The target is a serine/threonine protein kinase from an unclassified Paenibacillus, of which the sequence shown may be a single domain: MSYVKYGIRPEFVERVKLKLKNPAVKDRIKLLVNGITKYDLADRAKVKKLVRNGASILQEKLTDTQEEQLVQFVLSLKIDPNNTFHLIKLWGMFR
The starting binder is a nanobody, numbered sequentially along the chain: QVQLVESGGGLVQPGRSLRLSCAASGYVFDIFYAAWYRQAPGKQRELVASIGLFSGIKYADSVKGRFTISRDNGKNTVYLQMNSLKPEDTAVYYCNVAGAAYWGQGTQVTVSS

Co-folded model of the target and the binder:
């Protein structure tokens, strides 16, 4: 579980997964990420906005440390949203 | 919770302009997605314009070149500038921001001679 290396707790990840089962939450996250590119996901300022807005939708209050851990984790993924193998790998990481 | 108040509608003649406002209150965050919808009597609610954090700005074909969506995150407000209004623009206009769970009451726009 690569996210544990960044200090992100499994309990937080499982809580997020449960909240994402709510269709209204899922739809809002889809709106947030709509149009996102690999260049956005490599840009720290844009990833910080992604994390802050994602946490707000999920009603998760993040400390500054938790926010930074999530930012660094997302940057480390180097995901190309248009690459199906990247998306499959990402999904498998959180099974 | 995010609360939405639409305003700026009214009765205007064809060719005139209106500026709609949507004030959002509640969560402390940037407005990352906002959209204006409209619903005319007997018709389905349709997307008019949207602005997204990564997706940019989109317009319905019927309003391109006449309507402009914008946002002011300092005021948590989304705008729809409507120029060259036509009778077919007559509808109740609703805004939606991604943090909002509900629609507001909307603001009526009536374009008639």
């Amino acid at each position: 579980m690569s996210y544990v290396k960044y200090g992100i707790r499994p309990e937080f990840v499982e809580r997020v997964k449960l909240k994402l089962k709510n269709p209204a939450v899922k739809d809002r996250i889809k709106l947030l990420v709509n149009g996102i590119t690999k260049y956005d996901l490599a840009d720290r300022a844009k990833v910080k906005k992604l994390v802050r807005n994602g946490a707000s939708i999920l009603q998760e209050k993040l400390t500054d440390t938790q926010e930074e851990q999530l930012v660094q984790f997302v940057l480390s993924l180097k995901i190309d949203p248009n690459n199906t193998f990247h998306l499959i790998k990402l999904w498998g990481m959180f099974r | 919770q995010v609360q939405l108040v639409e305003s700026g509608g009214g009765l205007v003649q064809p060719g005139r302009s209106l500026r709609l406002s949507c004030a959002a209150s509640g969560y402390v965050f940037d407005i990352f997605y906002a959209a204006w919808y409209r619903q005319a009597p007997g018709k389905q609610r349709e997307l008019v314009a949207s602005i997204g954090l990564f997706s940019g700005i989109k317009y319905a074909d019927s309003v391109k070149g006449r309507f402009t969506i914008s946002r002011d995150n300092g005021k948590n407000t989304v705008y729809l500038q409507m120029n060259s209004l036509k009778p077919e623009d007559t509808a109740v206009y609703y805004c939606n921001v991604a943090g909002a769970a509900y629609w507001g009451q909307g603001t009526q726009v009536t374009v008639s001679s």
No binding measurement supports anything reported here; the structures and the outcomes alike were computed.

In trial 1, with Phe29→Leu + Tyr33→Asp + Ser55→Asn in place, binding to the target was predicted to be weaker than for the current lead, here the starting design. In that lead, Phe29 and Tyr33 in CDR1 lay against the target's Ser56 and Leu31, and Ser55 in CDR2 shared a backbone-to-backbone hydrogen bond with the target's Asn34. In the variant the binder shifted. Asp33 formed a salt bridge with the target's Arg28 and touched its Leu32, but Leu29 and Asn55 made only slight contact, with Asn53 and Asn34 of the target. The binder's unchanged Phe32 lost Leu32, Asn53 and Ile57. New contacts elsewhere, including a salt bridge from the binder's Asp30 to the target's Lys49, did not offset this in the prediction. The loss cannot be assigned to any one of the three substitutions. The starting design remained the lead.

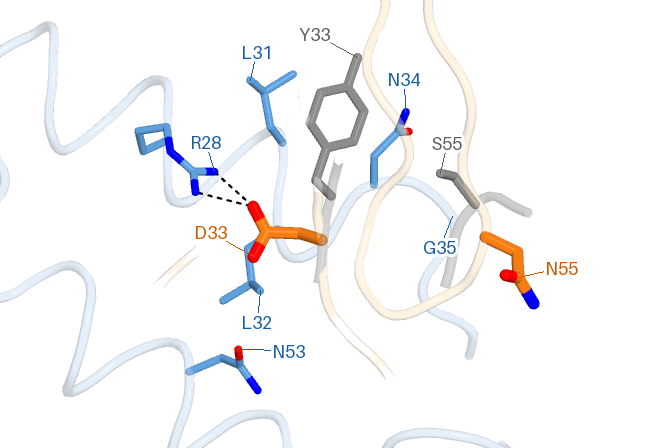
Close-up of Tyr33→Asp and Ser55→Asn, with the old side chains in gray, the new ones in orange and the target's Arg28, Leu31, Leu32, Asn34, Gly35 and Asn53 in blue. Only one of the repeated predictions is pictured each time, with dashes for its possible hydrogen bonds; the discussion ignores those that don't recur across predictions.

For Tyr33→Glu on the binder in trial 2, predicted binding was down relative to the current lead. Tyr33, in CDR1, had rested against the target's Leu31. With Glu33 the model gave no dependable placement, so no new contacts can be described. A likely reason is that a negatively charged side chain is a poor partner for a nonpolar leucine. The lead was unchanged.

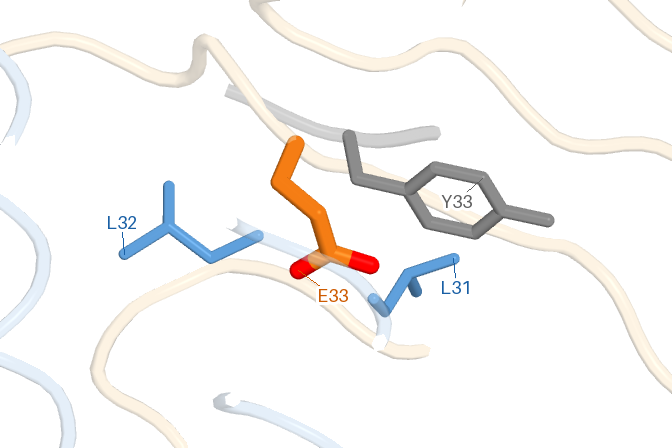
Close-up of Tyr33→Glu, with the target's Leu31 and Leu32.

The outcome of Gly52→Asn for engagement of the target in trial 3 was a predicted improvement. Gly52, in CDR2, had no steady contact with the target. The side chain of Asn52 hydrogen-bonded to the backbone of the target's Asn34 and Gly35, in a loop between helices. Around it, the binder's Tyr33 gained Asn34, Leu53 gained Leu50 and Phe54 gained Lys49, while Phe32 lost Asn53 and Phe54 lost Val33 and Gly35. The gain probably reflects the polar side chain that glycine lacks, which can pair with exposed backbone. This design became the current lead.

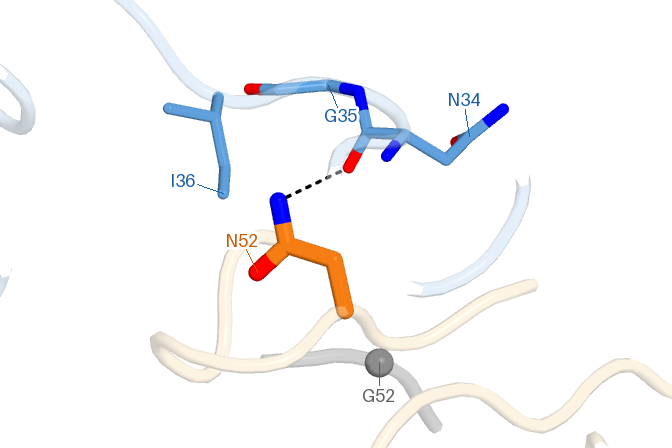
Close-up of Gly52→Asn, with the target's Asn34, Gly35 and Ile36.

In trial 4, with Phe29→Tyr + Tyr33→Phe + Leu53→Glu in place, binding to the target was predicted to be far weaker than for the current lead. There, Phe29 touched the target's Ile57, Tyr33 its Leu31 and Asn34, and Leu53, in CDR2, its Leu32, Lys49 and Leu50. None of the three replacements was placed reliably. Glu53 may have contributed by setting a charge against two leucines, although Lys49 is also nearby and the trial does not separate the substitutions. The lead was kept.

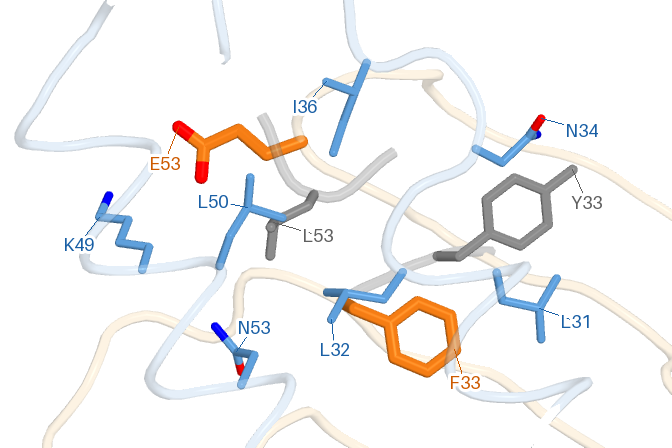
Close-up of Leu53→Glu and Tyr33→Phe, with the target's Leu31, Leu32, Asn34, Ile36, Lys49, Leu50 and Asn53.

For Phe32→Leu on the binder in trial 5, predicted binding was far down relative to the current lead. Phe32, in CDR1, had been in contact with the target's Leu31, Leu32 and Ile57, a nonpolar patch on its helices. Leu32 of the binder received no trustworthy position. Leucine is also nonpolar, so the loss probably stems from its smaller size and missing aromatic ring. The lead did not change.

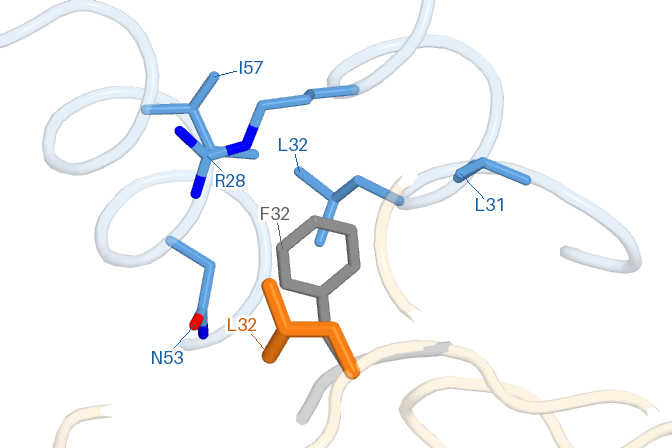
Close-up of Phe32→Leu, with the target's Arg28, Leu31, Leu32, Asn53 and Ile57.

The outcome of Leu53→Ile + Phe54→Tyr + Gly99→Arg for engagement of the target in trial 6 was a large predicted loss. In the lead, Leu53 met the target's Leu32, Lys49 and Leu50; Phe54, its neighbor in CDR2, met Ile36, Asp40, Lys46 and Lys49; and the backbone of Gly99, in CDR3, hydrogen-bonded to Arg28. The modelled arrangement of all three replacements was unreliable. Arg99 would bring a second positive charge close to the target's Arg28, a plausible source of repulsion, but its share of the loss is unknown. The lead stayed in place.

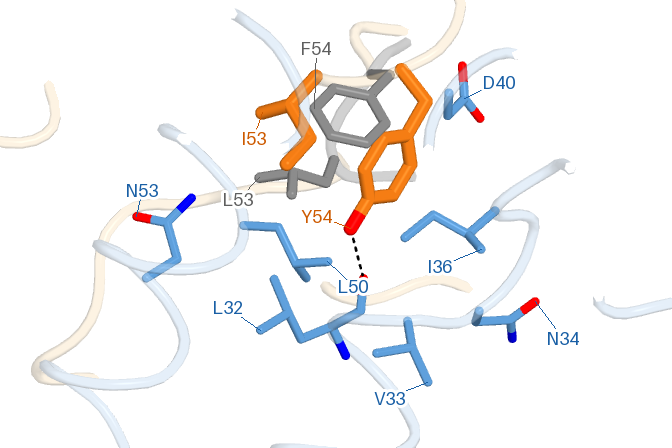
Close-up of Phe54→Tyr and Leu53→Ile, with the target's Leu32, Val33, Asn34, Ile36, Asp40, Leu50 and Asn53.

In trial 7, with Phe32→Gly in place, binding to the target was predicted to be far weaker than for the current lead. This substitution removed the whole side chain that had covered the target's Leu31, Leu32 and Ile57, and the model could not settle on a placement. The simplest inference is that nothing remained at this position to fill the nonpolar patch. The lead was retained.

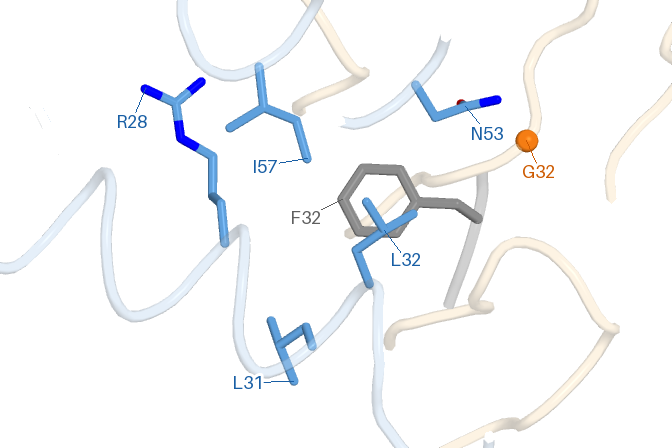
Close-up of Phe32→Gly, with the target's Arg28, Leu31, Leu32, Asn53 and Ile57.

For Phe54→Gln on the binder in trial 8, predicted binding was far down relative to the current lead. Phe54 had been in contact with the target's Ile36, Asp40, Lys46 and Lys49. Although several of these residues are charged, the polar Gln54 was not modelled in any reliable position. Glutamine has no aromatic ring and is less suited to nonpolar contact, which probably mattered here. The lead was unaltered.

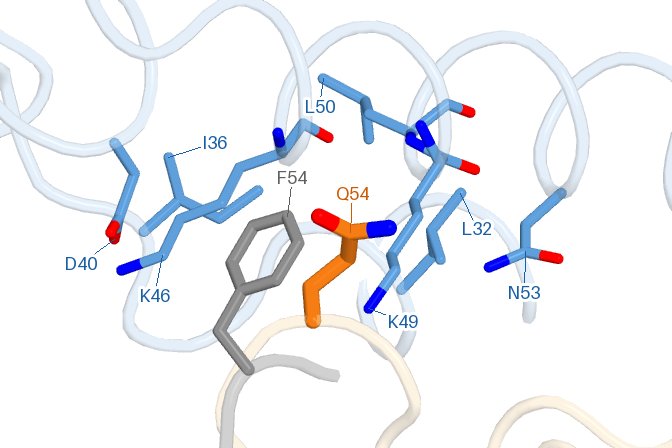
Close-up of Phe54→Gln, with the target's Leu32, Ile36, Asp40, Lys46, Lys49, Leu50 and Asn53.

The outcome of Ala98→Asn for engagement of the target in trial 9 was a predicted improvement. Ala98, in CDR3, had touched the target's Leu31. Asn98 instead made a hydrogen bond from its own backbone to the target's Arg28, and the binder's Phe54 gained contact with Leu50. Because the new bond does not involve the asparagine side chain, the contacts do not explain why asparagine in particular should help. This design replaced the previous lead.

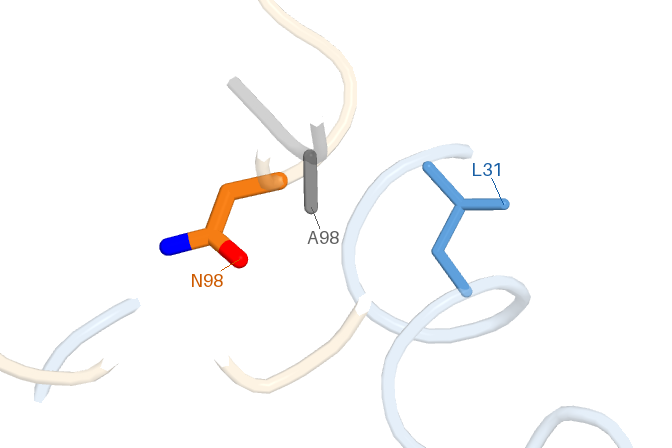
Close-up of Ala98→Asn, with the target's Leu31.

In trial 10, with Tyr27→Leu + Phe54→Tyr + Asn98→Thr in place, binding to the target was predicted to be far weaker than for the current lead. Tyr27, in CDR1, had made only marginal contact with the target's Ser56. Phe54 had touched Ile36, Asp40, Lys46, Lys49 and Leu50, and the Asn98 backbone had hydrogen-bonded to Arg28. No secure placement emerged for the new residues. Tyr54 adds a polar hydroxyl to a side chain with nonpolar neighbors, which may have been unfavorable, but the three effects cannot be separated. The lead was carried on unchanged.

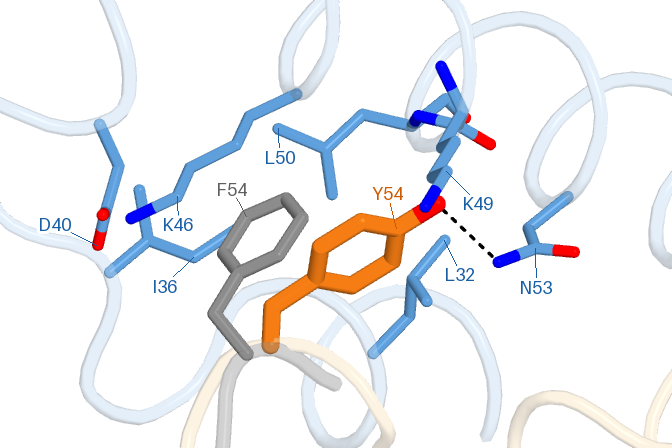
Close-up of Phe54→Tyr, with the target's Leu32, Ile36, Asp40, Lys46, Lys49, Leu50 and Asn53.

For Phe29→Val + Phe32→Trp + Leu53→Lys on the binder in trial 11, predicted binding was far down relative to the current lead. Val29 moved from the target's Ser56 to Arg52 and Asn53. Trp32 kept Leu31, Leu32 and Ile57 and added contact and a hydrogen bond with Asn53. Leu53 had touched the target's Lys49 and Leu50, whereas Lys53 set a like charge close to Lys49. The binder's Asn52 exchanged its bond to the Asn34 backbone for one to the Leu31 backbone, Tyr33 lost Asn34 and Phe54 lost Lys46. Repulsion between the two lysines is a reasonable partial explanation, though not an isolated one. The lead stood.

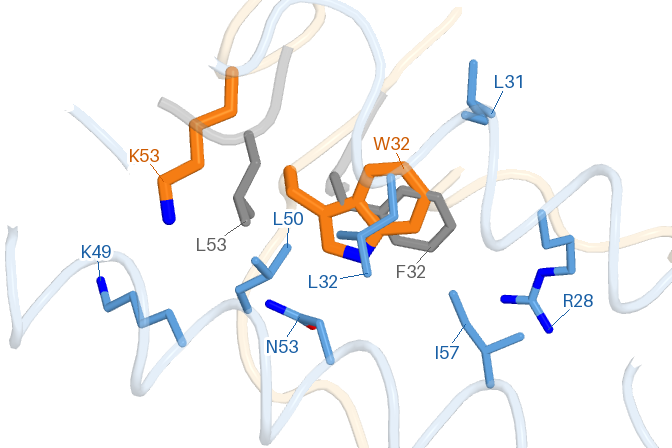
Close-up of Phe32→Trp and Leu53→Lys, with the target's Arg28, Leu31, Leu32, Lys49, Leu50, Asn53 and Ile57.

The outcome of Gly99→Phe for engagement of the target in trial 12 was a large predicted loss. In this lead, Gly99 made only light contact with the target's Arg28 and Leu31. Phe99 was not placed with any certainty. Since glycine has no side chain, the bulk of phenylalanine may simply not have fitted. The lead was not replaced.

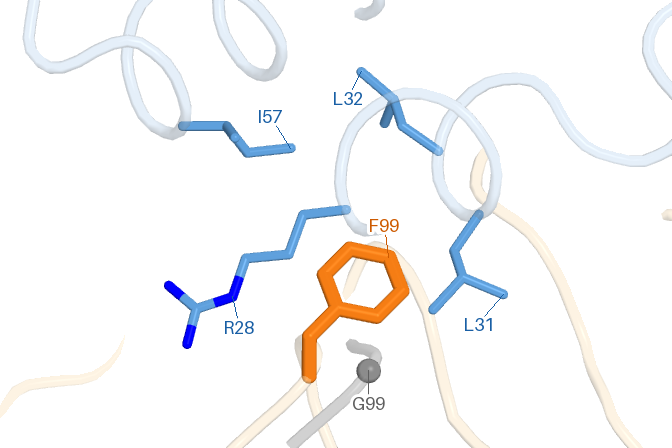
Close-up of Gly99→Phe, with the target's Arg28, Leu31, Leu32 and Ile57.

In trial 13, with Phe29→Tyr + Phe32→Leu + Asn52→Ser in place, binding to the target was predicted to be far weaker than for the current lead. The binder shifted again. Tyr29 left the target's Ser56 for Arg52. The binder's Leu32 kept the target's Leu32 and gained Lys49 and Asn53, but lost Leu31 and Ile57. Ser52 grazed Asn34 without the hydrogen bonds Asn52 had made to the Asn34 and Gly35 backbone. The binder's Tyr27 gained hydrogen bonds to Ser56 and the Glu60 backbone, while Leu53 lost Lys49 and Leu50, and Tyr33 lost Asn34. Serine's shorter side chain may have been unable to keep the loop bonds, but the combined result does not isolate that effect. The lead was maintained.

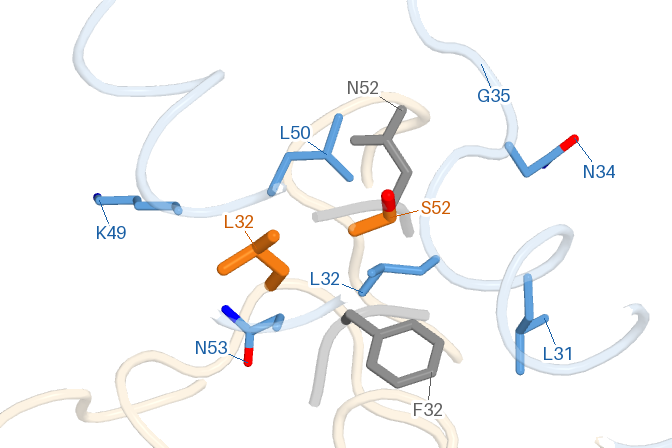
Close-up of Phe32→Leu and Asn52→Ser, with the target's Leu31, Leu32, Asn34, Gly35, Lys49, Leu50 and Asn53.

For Tyr27→Gly on the binder in trial 14, predicted binding was flat relative to the current lead. Tyr27 had made only marginal contact with the target's Ser56, and Gly27 made no steady contact at all. The binder's Phe32 gained Asn53. The likely reading is that a side chain contributing so little could be removed at little cost. The lead, still with Tyr27, was kept.

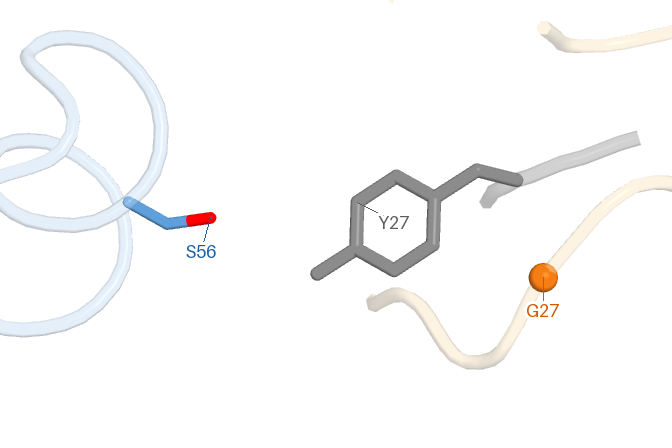
Close-up of Tyr27→Gly, with the target's Ser56.

The outcome of Phe54→Lys for engagement of the target in trial 15 was a large predicted loss. Phe54 had touched the target's Ile36, Asp40, Lys46, Lys49 and Leu50. Lys54 was not modelled in a dependable position. Asp40 might have offered it an opposite charge, but any such benefit evidently did not make up, in the prediction, for losing the nonpolar ring. The lead remained as before.

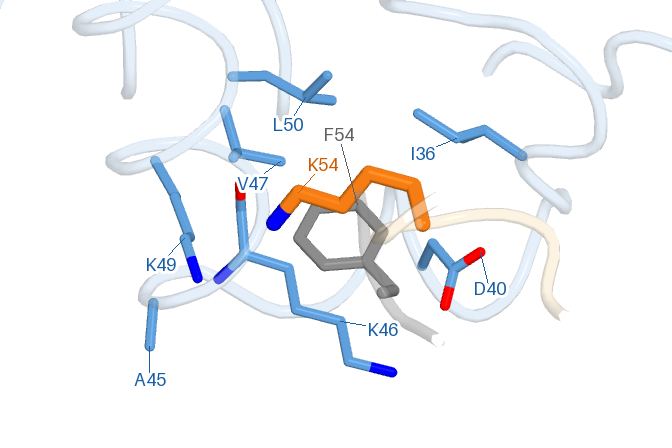
Close-up of Phe54→Lys, the variant laid onto the earlier design's pose, with the target's Ile36, Asp40, Ala45, Lys46, Val47, Lys49 and Leu50.

In trial 16, with Phe29→Trp + Phe32→Tyr + Tyr33→Ile in place, binding to the target was predicted to be far weaker than for the current lead. These CDR1 residues had covered the target's Ser56 (Phe29), Leu31, Leu32 and Ile57 (Phe32), and Leu31 and Asn34 (Tyr33). None of the replacements was positioned reliably. With three adjoining contacts altered together and no new ones to examine, the cause is unresolved. The lead was preserved.

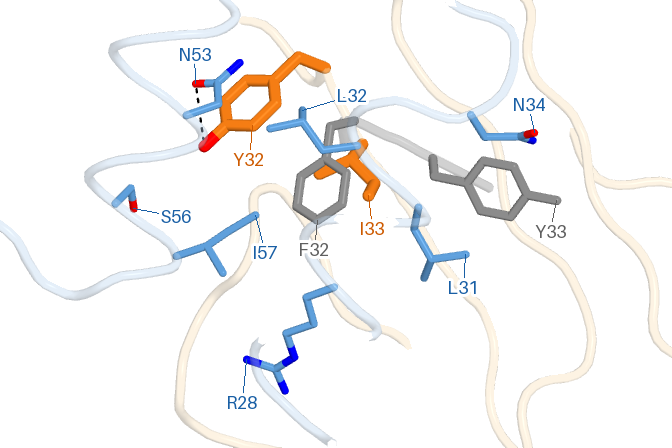
Close-up of Phe32→Tyr and Tyr33→Ile, with the target's Arg28, Leu31, Leu32, Asn34, Asn53, Ser56 and Ile57.

For Asp30→Gln + Tyr33→Trp + Leu53→Ile on the binder in trial 17, predicted binding was up relative to the current lead. Gln30, in CDR1, kept the contact and hydrogen bond that Asp30 had made with the target's Asn53. Trp33 kept Leu31 and Asn34, and Ile53 kept Lys49 and Leu50 while adding Asn53. Tryptophan's larger aromatic surface against Leu31 may have helped, but the trial does not show which substitution mattered. This design became the current lead.

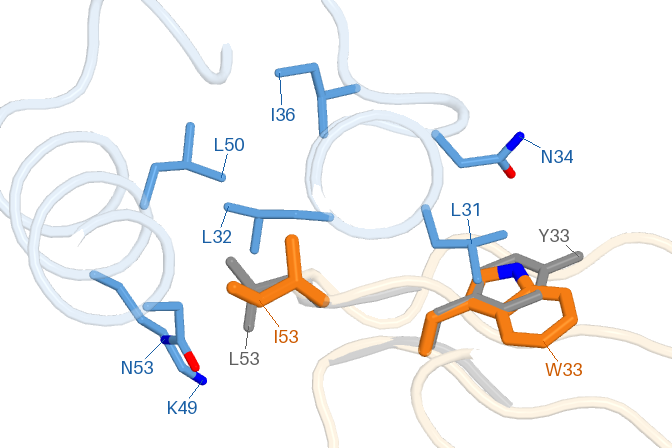
Close-up of Leu53→Ile and Tyr33→Trp, with the target's Leu31, Leu32, Asn34, Ile36, Lys49, Leu50 and Asn53.

The outcome of Phe54→Asp for engagement of the target in trial 18 was a large predicted loss. Phe54 still touched the target's Ile36, Asp40, Lys46, Lys49 and Leu50 in the lead, and Asp54 found no reliable placement. The two lysines could in principle attract an acid, so the loss again suggests that the nonpolar ring matters more here than a matching charge. The lead was not displaced.

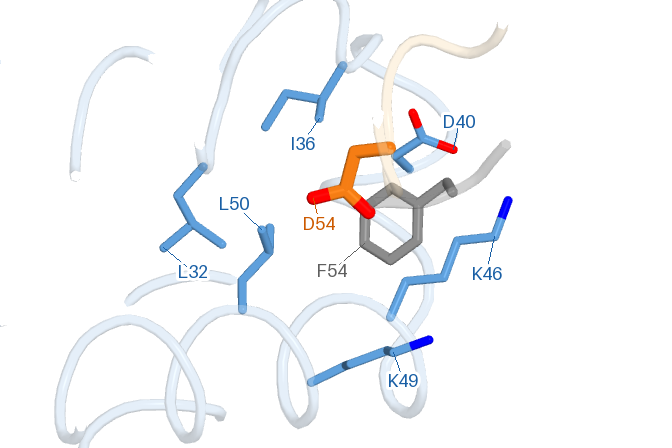
Close-up of Phe54→Asp, the variant laid onto the earlier design's pose, with the target's Leu32, Ile36, Asp40, Lys46, Lys49 and Leu50.

The best design overall was therefore that of trial 17, which carries Asp30→Gln, Tyr33→Trp, Gly52→Asn, Leu53→Ile and Ala98→Asn and was predicted to bind far more strongly than the starting nanobody: QVQLVESGGGLVQPGRSLRLSCAASGYVFQIFWAAWYRQAPGKQRELVASINIFSGIKYADSVKGRFTISRDNGKNTVYLQMNSLKPEDTAVYYCNVNGAAYWGQGTQVTVSS

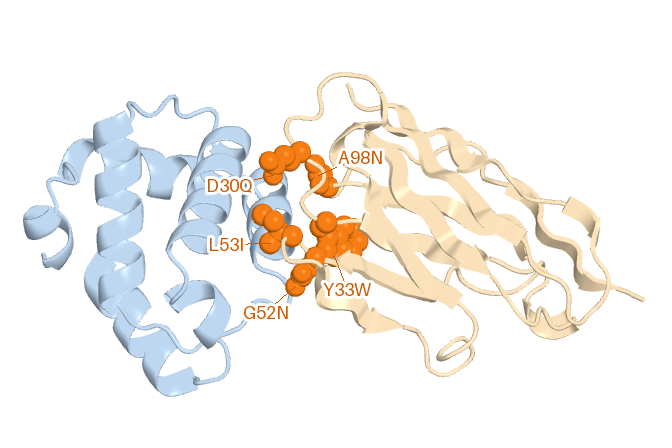
The whole final complex, with the target in pale blue, the binder in pale orange and the side chains that differ from the start as orange spheres.

Taken together, the predictions favor a binder that presents nonpolar, largely aromatic side chains to the target's helices and a polar side chain to its Asn34–Gly35 loop. Phenylalanine is favored at position 54, against Ile36, Asp40, Lys46, Lys49 and Leu50: glutamine, lysine and aspartate each failed alone, and tyrosine failed in two combinations. Phenylalanine is likewise favored at position 32, against Leu31, Leu32 and Ile57. Leucine and glycine failed there alone, while tryptophan and tyrosine were tried only in losing combinations.

At position 33, beside Leu31 and Asn34, a large aromatic residue appears suitable. Tryptophan is in the best design, glutamate was unfavorable alone, and aspartate, phenylalanine and isoleucine appeared only in losing combinations. Position 53 seems to want an uncharged aliphatic side chain near Lys49 and Leu50. Isoleucine occurred in both a winning and a losing combination, and glutamate and lysine only in losing ones.

Asparagine is favored at position 52, where its side chain reaches the loop backbone, and at position 98, where the backbone bonds to Arg28 but the benefit of asparagine itself is unexplained. Glycine is best kept at position 99, since phenylalanine failed alone and arginine in combination. Glutamine at position 30 is compatible with the Asn53 hydrogen bond, though its own effect is untested. Position 27 tolerated glycine and appears to matter little. Substitutions at positions 29 and 55 occurred only in losing combinations, so keeping Phe29 and Ser55 is the cautious choice, not a demonstrated requirement. Above all, the predictions advise against placing charged or polar groups where Phe54 sits, and against shrinking Phe32.